# Tuning a minibinder against a D-Ala-D-Ala carboxypeptidase family enzyme

The target is a metallohydrolase of the D-Ala-D-Ala carboxypeptidase family, from Bacteroidota.

Target sequence: MQLTKNFTLEEMIRSSTASRRGFNEQFKPGPEIISNLQGLCTNILQPLRDYIMMPIFVSSGYRCEQLNKAVGGVKNSQHLTGEAADLQAVGAMENCELFEAIKKAKLPFDQLLWEFGDGQNPDWVHVSFSPQNRRQVLYIGR

Starting binder, 65 residues: MSERDDIYDQRFYRLFNRVARKNGVSIYQPYVARLDTRIGQVRLEAVLGGVERTFEVPVDLSEVR

Predicted structure:
């Protein structure tokens, strides 16, 4: 199912961990989850993709409860509701540039997270889209 | 692939929320927050009453290790 020009439902629910461990609910998102993923792709991911003119790797989108627990996700994770995605830059772009592009394009994020890394780049970028509309930027470290 | 220990994320969320609340910043409003582990300090930036404010708050690093 095509959610936007460059993002599909399949990539937003993809998980090798869920496949290997038989977490079948991962591949059966309900209509509310699909609606949230549509909103995330329409308002954040597709405009970001258009802004940077480079592919974006979605390493994690929707997570069912079993998957979220297995990967150490928080109990109230916005991944559980299809409101968040973990992103990595592709090719010559660095993750820090992806993070900055989200801010420079003034995308309507709820939370934008710089996740771990080495001070120059995060290991990945977490972004969410939600009616909460908190517009928070958090740097998460180890 | 993108598997990580989320216990640290939760500790950072709790820390940032406490620092925000202590300084009159709603946890439901915009802000930017970072922990500097070298000096044990949270830097939190928010707009309060239309004025940009920066809070540099000493914290106990044991909360996030």
């Amino acid at each position: 199912m095509q959610l936007t020009k460059n993002f599909t439902l399949e990539e937003m629910i993809r998980s090798s961990t869920a496949s290997r461990r038989g977490f079948n609910e991962q591949f059966k998102p309900g209509p509310e989850i699909i609606s949230n993923l549509q909103g995330l792709c329409t308002n954040i991911l597709q405009p970001l993709r258009d802004y940077i003119m480079m592919p974006i790797f979605v390493s994690s989108g929707y997570r069912c409860e079993q998957l979220n627990k297995a990967v150490g996700g928080v109990k109230n994770s916005q991944h559980l509701t299809g409101e968040a995605a973990d992103l990595q830059a592709v090719g010559a772009m660095e993750n820090c540039e992806l993070f900055e592009a989200i801010k420079k394009a003034k995308l309507p994020f709820d939370q934008l997270l710089w996740e771990f890394g080495d001070g120059q780049n995060p290991d990945w970028v977490h972004v969410s889209f939600s009616p909460q509309n908190r517009r928070q930027v958090l740097y998460i470290g180890r | 692939m993108s598997e990580r220990d989320d216990i640290y994320d939760q500790r950072f969320y709790r820390l940032f929320n406490r620092v925000a609340r202590k300084n009159g910043v709603s946890i439901y409003q915009p802000y930017v927050a970072r922990l500097d582990t070298r000096i044990g300090q949270v830097r939190l930036e928010a707009v309060l009453g239309g004025v940009e404010r920066t809070f540099e708050v000493p914290v106990d690093l044991s909360e996030v290790r």

The site centres on the target strand from Gln136 to Ile140, with Leu113, Glu115 and the Gly72 to Val74 loop nearby. The binder meets it with its first helix, a loop and its first strand.

Every structure and binding change here is a computer prediction, and none has been observed experimentally. Each round mutates the parent, meaning the best binder so far.

## Round 1: D9K and I27P

Problem: Could D9K with I27P boost the binder's affinity for the target?

Solution: Yes, predicted binding rises greatly, and this becomes the parent. On the binder helix, Asp9 holds a negative charge near target Glu115. Lys9 replaces that repulsion with a salt bridge and also lies against target Val74, Phe116 and Ile140. Binder loop position 27 keeps its backbone hydrogen bond to target Gln136, while binder Tyr13 leaves target Leu113. The charge reversal is a plausible cause, but the two mutations share the credit.

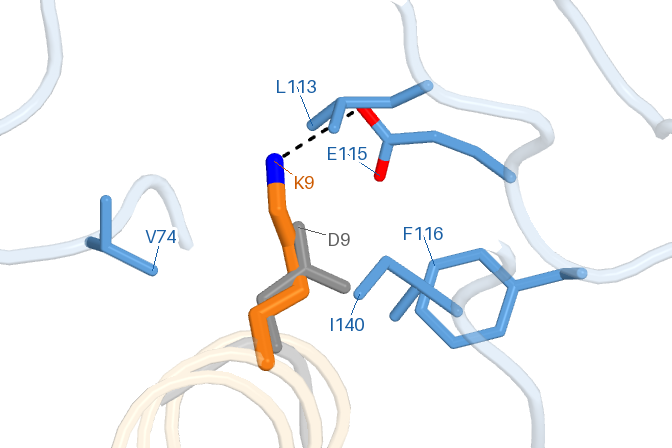
D9K with target Val74, Glu115, Phe116 and Ile140, showing the old side chain in gray, the new in orange and the target in blue. Here and below, any dashes link polar atoms that lie close in one sampled model; the text counts only contacts that most of the models share.

## Round 2: P27T and Q29N

Problem: Is the P27T, Q29N variant predicted to be the better binder?

Solution: No, it is predicted to be far worse. In the parent, both loop residues make backbone hydrogen bonds to target Gln136. The variant cannot be placed reliably, so its contacts are unknown.

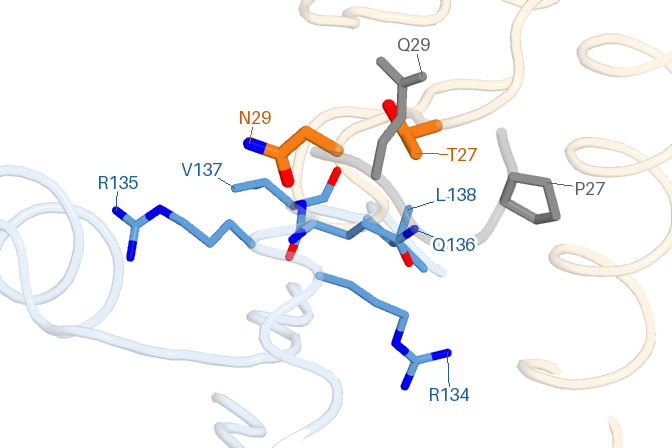
P27T and Q29N, laid onto the parent's pose near target Arg134 to Leu138.

## Round 3: F16A and Y28F

Problem: Could F16A with Y28F cost the binder some of its grip?

Solution: Yes, the modelled grip loosens sharply. Binder Phe16 reaches from the helix to target Leu138, which the small alanine only grazes. Binder loop position 28 stays marginal either way, and contacts shift further along the helix. Lost hydrophobic packing probably matters, though neither mutation is tested alone.

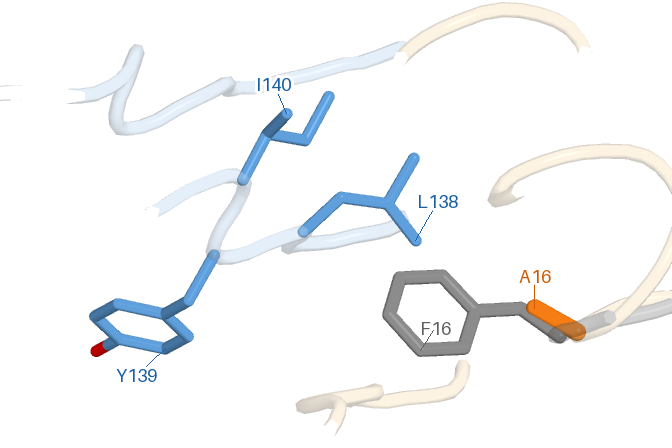
F16A beside target Leu138, Tyr139 and Ile140.

## Round 4: P27H

Problem: Could P27H strengthen binding?

Solution: No, it is expected to weaken binding. The binder loop's backbone hydrogen bond to target Gln136 survives, so the contacts offer no explanation. Proline restricts backbone rotation and may hold this loop in a useful shape.

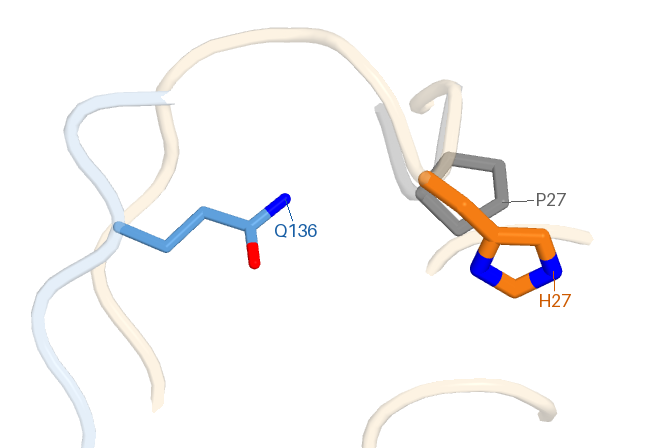
P27H next to target Gln136.

## Round 5: A33G and R34I

Problem: Do A33G and R34I make a better predicted binder?

Solution: No, a far worse one. On the binder strand, Gly33 keeps alanine's backbone pairing with target Val137 and Tyr139. Binder Ile34 still touches that tyrosine but lacks arginine's hydrogen bond to it, and binder Lys9 leaves target Val74. Glycine's flexibility may also destabilize the strand.

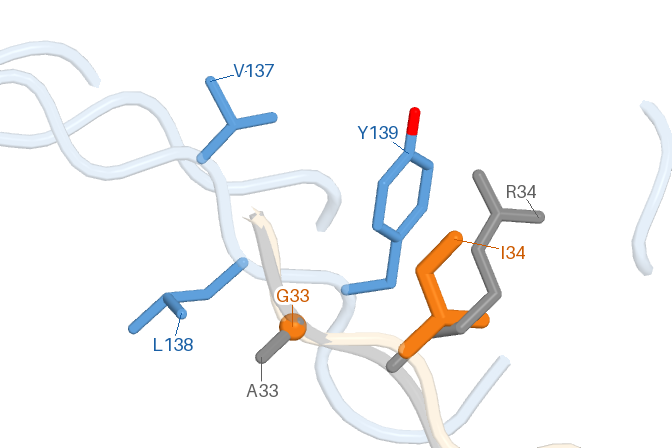
A33G and R34I along target Val137, Leu138 and Tyr139.

## Round 6: Y31W and R34K

Problem: Could Y31W with R34K loosen the binder's hold?

Solution: Yes, the computed hold is much weaker. On the binder strand, Trp31 keeps tyrosine's contacts with target Gln136, Val137 and Leu138. Binder Lys34 rests against target Tyr139 without arginine's hydrogen bond. That loss or tryptophan's bulk could be responsible.

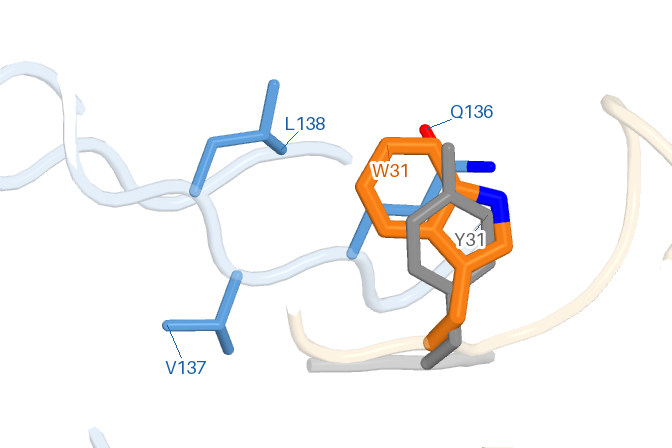
Y31W against target Gln136, Val137 and Leu138.

## Round 7: Q29R and P30K

Problem: Could Q29R with P30K raise affinity?

Solution: No, predicted affinity falls steeply. The binder loop keeps its contacts with target Arg135 and Gln136 and gains a backbone hydrogen bond to target Arg134, but binder Arg34 loses its hydrogen bond to target Tyr139. Adding two positive charges near target arginines may be costly, as may removing a proline.

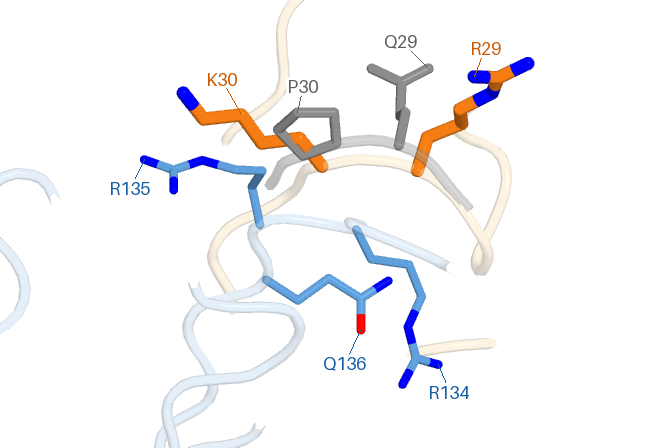
Q29R and P30K near target Arg134, Arg135 and Gln136.

## Round 8: Y8Q and F16E

Problem: Is the Y8Q, F16E variant expected to bind better?

Solution: No, it is expected to bind far worse. On the binder helix, Gln8 touches target Arg142 as the parent's tyrosine does. Binder Glu16 merely brushes target Leu138, where phenylalanine sits closely. A carboxylate is probably a poor match for this nonpolar surface, although Y8Q may contribute.

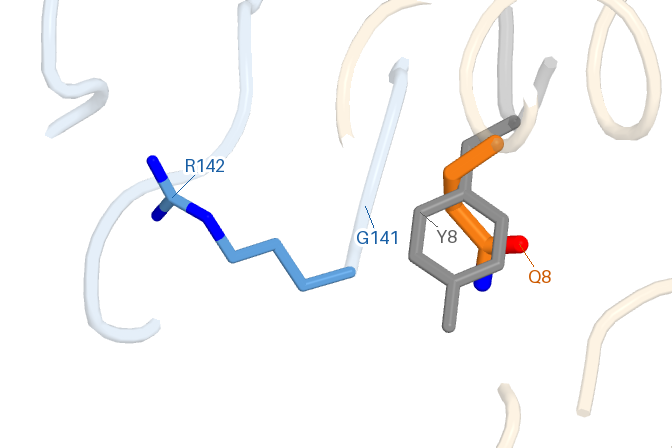
Y8Q beside target Gly141 and Arg142.

## Round 9: K9Y and V32L

Problem: Could K9Y with V32L weaken the grip?

Solution: Yes, the predicted grip weakens greatly, and no dependable binding arrangement emerges. Tyrosine cannot reproduce binder Lys9's salt bridge to target Glu115, and leucine may fit against target Val137 less well than the binder strand's Val32. Both ideas are inferred from the parent.

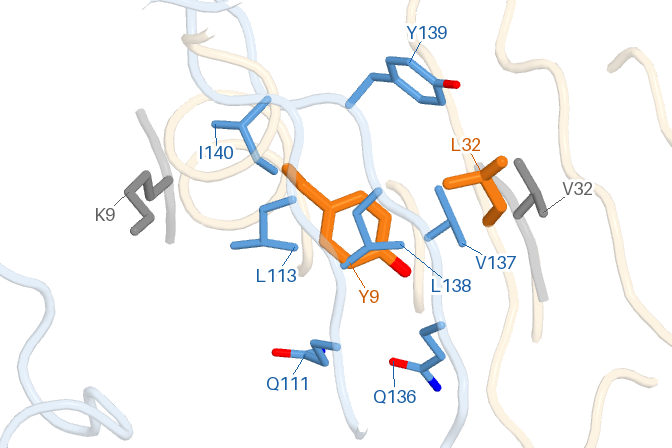
K9Y and V32L, overlaid on the parent's pose by target Leu113 and Gln136 to Ile140.

## Round 10: K9R and Q29H

Problem: Could K9R with Q29H boost binding?

Solution: No, modelled binding declines. Binder Arg9 keeps the salt bridge to target Glu115 and the contact with Ile140, but loses lysine's packing against target Val74 and Phe116. Binder His29 retains the backbone hydrogen bond to target Gln136. Despite new packing elsewhere, the variant falls behind, so shape may matter alongside charge at position 9, or histidine may carry the cost.

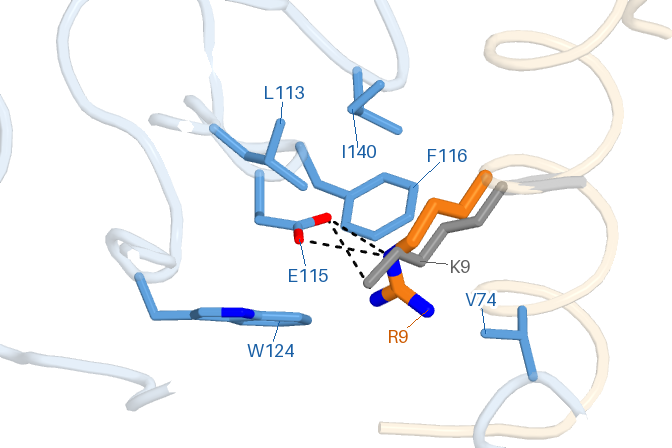
K9R among target Val74, Glu115, Phe116 and Ile140.

## Round 11: D6R and Y31F

Problem: Is the D6R, Y31F variant predicted to be the better binder?

Solution: Yes, it is predicted to be better, and it becomes the parent. On the binder helix, Arg6 still lies along target Gly72 to Val74, without aspartate's hydrogen bond to the Val74 backbone. Binder Phe31 keeps tyrosine's packing against target Gln136 and Leu138 and its backbone pairing with Val137, so the hydroxyl seems dispensable. No new contact explains the gain.

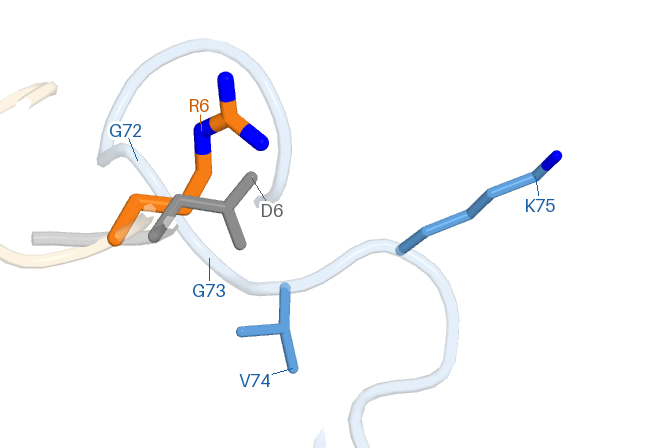
D6R along target Gly72 to Lys75.

## Round 12: F16R and F31W

Problem: Could F16R with F31W cost the binder some grip?

Solution: Yes, the computed loss is large, and the variant's placement is uncertain. In the parent, both phenylalanines touch target Leu138, one from the helix and one from the strand. A charge and a larger ring may disrupt that shared packing.

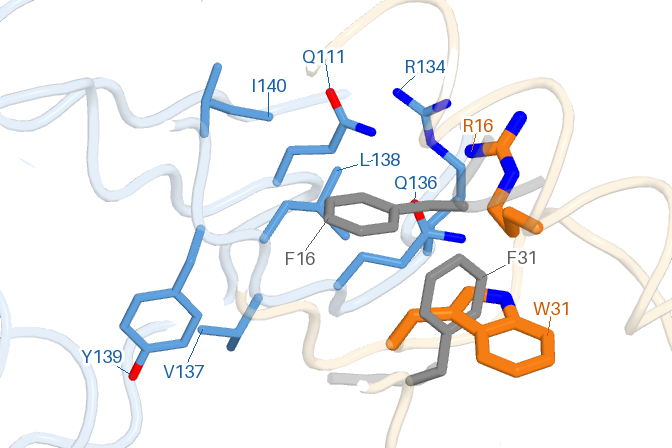
F16R and F31W, superimposed on the parent's pose around target Gln136 to Ile140.

## Round 13: F16W and Q29M

Problem: Could F16W with Q29M improve affinity?

Solution: No, predicted affinity drops sharply. Binder Trp16 gives up target Leu138 and finds no lasting partner, while binder Met29 lacks the backbone hydrogen bond to target Gln136. The helix also loses contacts with target Gly73 and Val74. An aromatic ring alone evidently does not guarantee phenylalanine's fit.

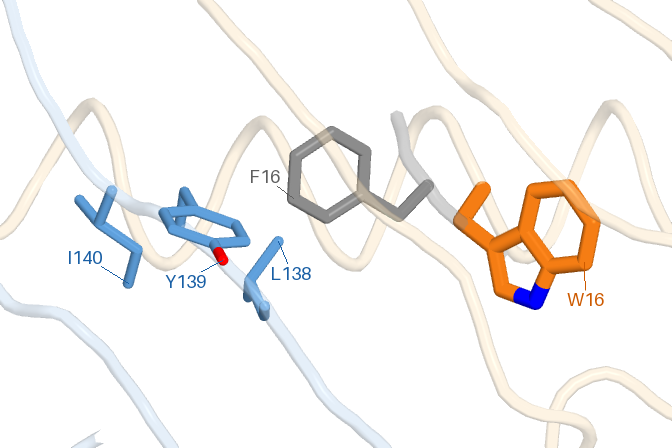
F16W near target Leu138, Tyr139 and Ile140.

## Round 14: P30I and F31I

Problem: Is the P30I, F31I variant expected to outdo the parent?

Solution: No, it is expected to bind worse. Binder Ile30 trades packing against target Arg135 for a backbone hydrogen bond to Gln136, while binder Gln29 loses its own. Binder Ile31 keeps only its backbone pairing, and neither it nor Phe16 now rests against target Leu138. The flat ring at 31 may help organize this patch.

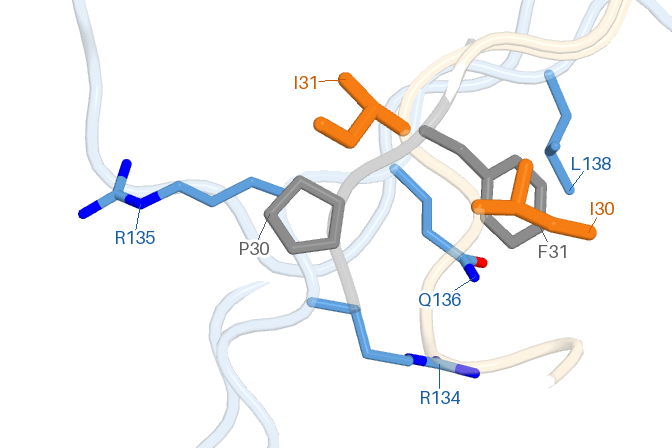
P30I and F31I with target Arg135, Gln136 and Leu138.

## Round 15: M1R and R6E

Problem: Could M1R with R6E loosen the grip?

Solution: No, the predicted grip stays about level, and the parent is kept. At the binder's N-terminus, Arg1 retains methionine's contact with target Trp124. It adds a salt bridge to target Asp86 and a hydrogen bond to target Ser59, but approaches the target's positive Arg63. Binder Glu6 loses arginine's contact with target Val74. These effects may cancel.

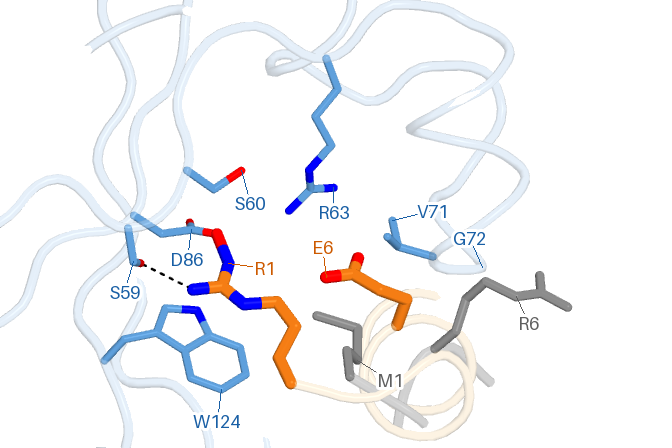
M1R and R6E among target Ser59, Arg63, Gly72, Asp86 and Trp124.

## Round 16: F12T

Problem: Could F12T boost affinity for the target?

Solution: Yes, predicted binding improves, and the mutation is kept. On the binder helix, Phe12 touches target Ile140 and Gly141. Threonine keeps only the Ile140 contact, while binder Tyr8 gains a hydrogen bond to the target's Gly141 backbone. The smaller side chain may give that tyrosine room to approach.

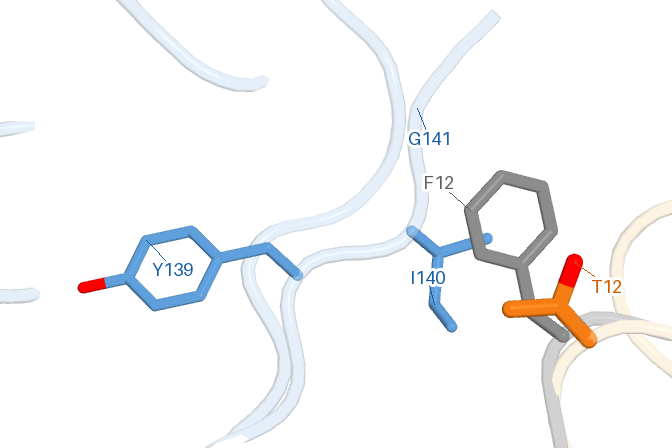
F12T beside target Tyr139, Ile140 and Gly141.

## The resulting design

The best design comes from round 16. It carries D6R, D9K, F12T, I27P and Y31F, and is predicted to bind far better than the start.

Final sequence: MSERDRIYKQRTYRLFNRVARKNGVSPYQPFVARLDTRIGQVRLEAVLGGVERTFEVPVDLSEVR

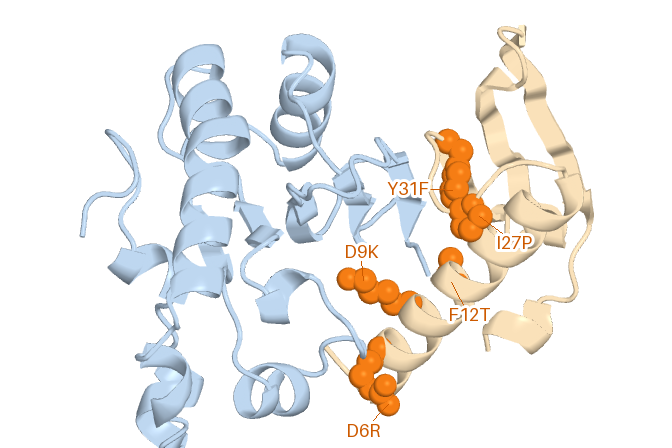
The final complex, with the target pale blue, the binder pale orange and side chains that differ from the start as orange spheres.

## What this target wants

The predictions favor a binder strand whose positions 31 and 33 pair with the backbone of target Val137 and Tyr139, with Val32, Ala33 and Arg34 retained. They favor phenylalanines at binder positions 16 and 31, both against target Leu138, and lysine at 9, facing target Glu115.

Single mutations support threonine over phenylalanine at binder position 12 and proline over histidine at 27. The other preferences rest on paired mutations and are less certain. Binder positions 1 and 6 appear more tolerant.

The predictions argue against an acidic residue at binder position 9, a small, charged or oversized one at 16, and tryptophan or isoleucine at 31. They also favor keeping the binder loop's Pro27, Gln29 and Pro30, since every variant that replaces one of them is predicted to bind worse.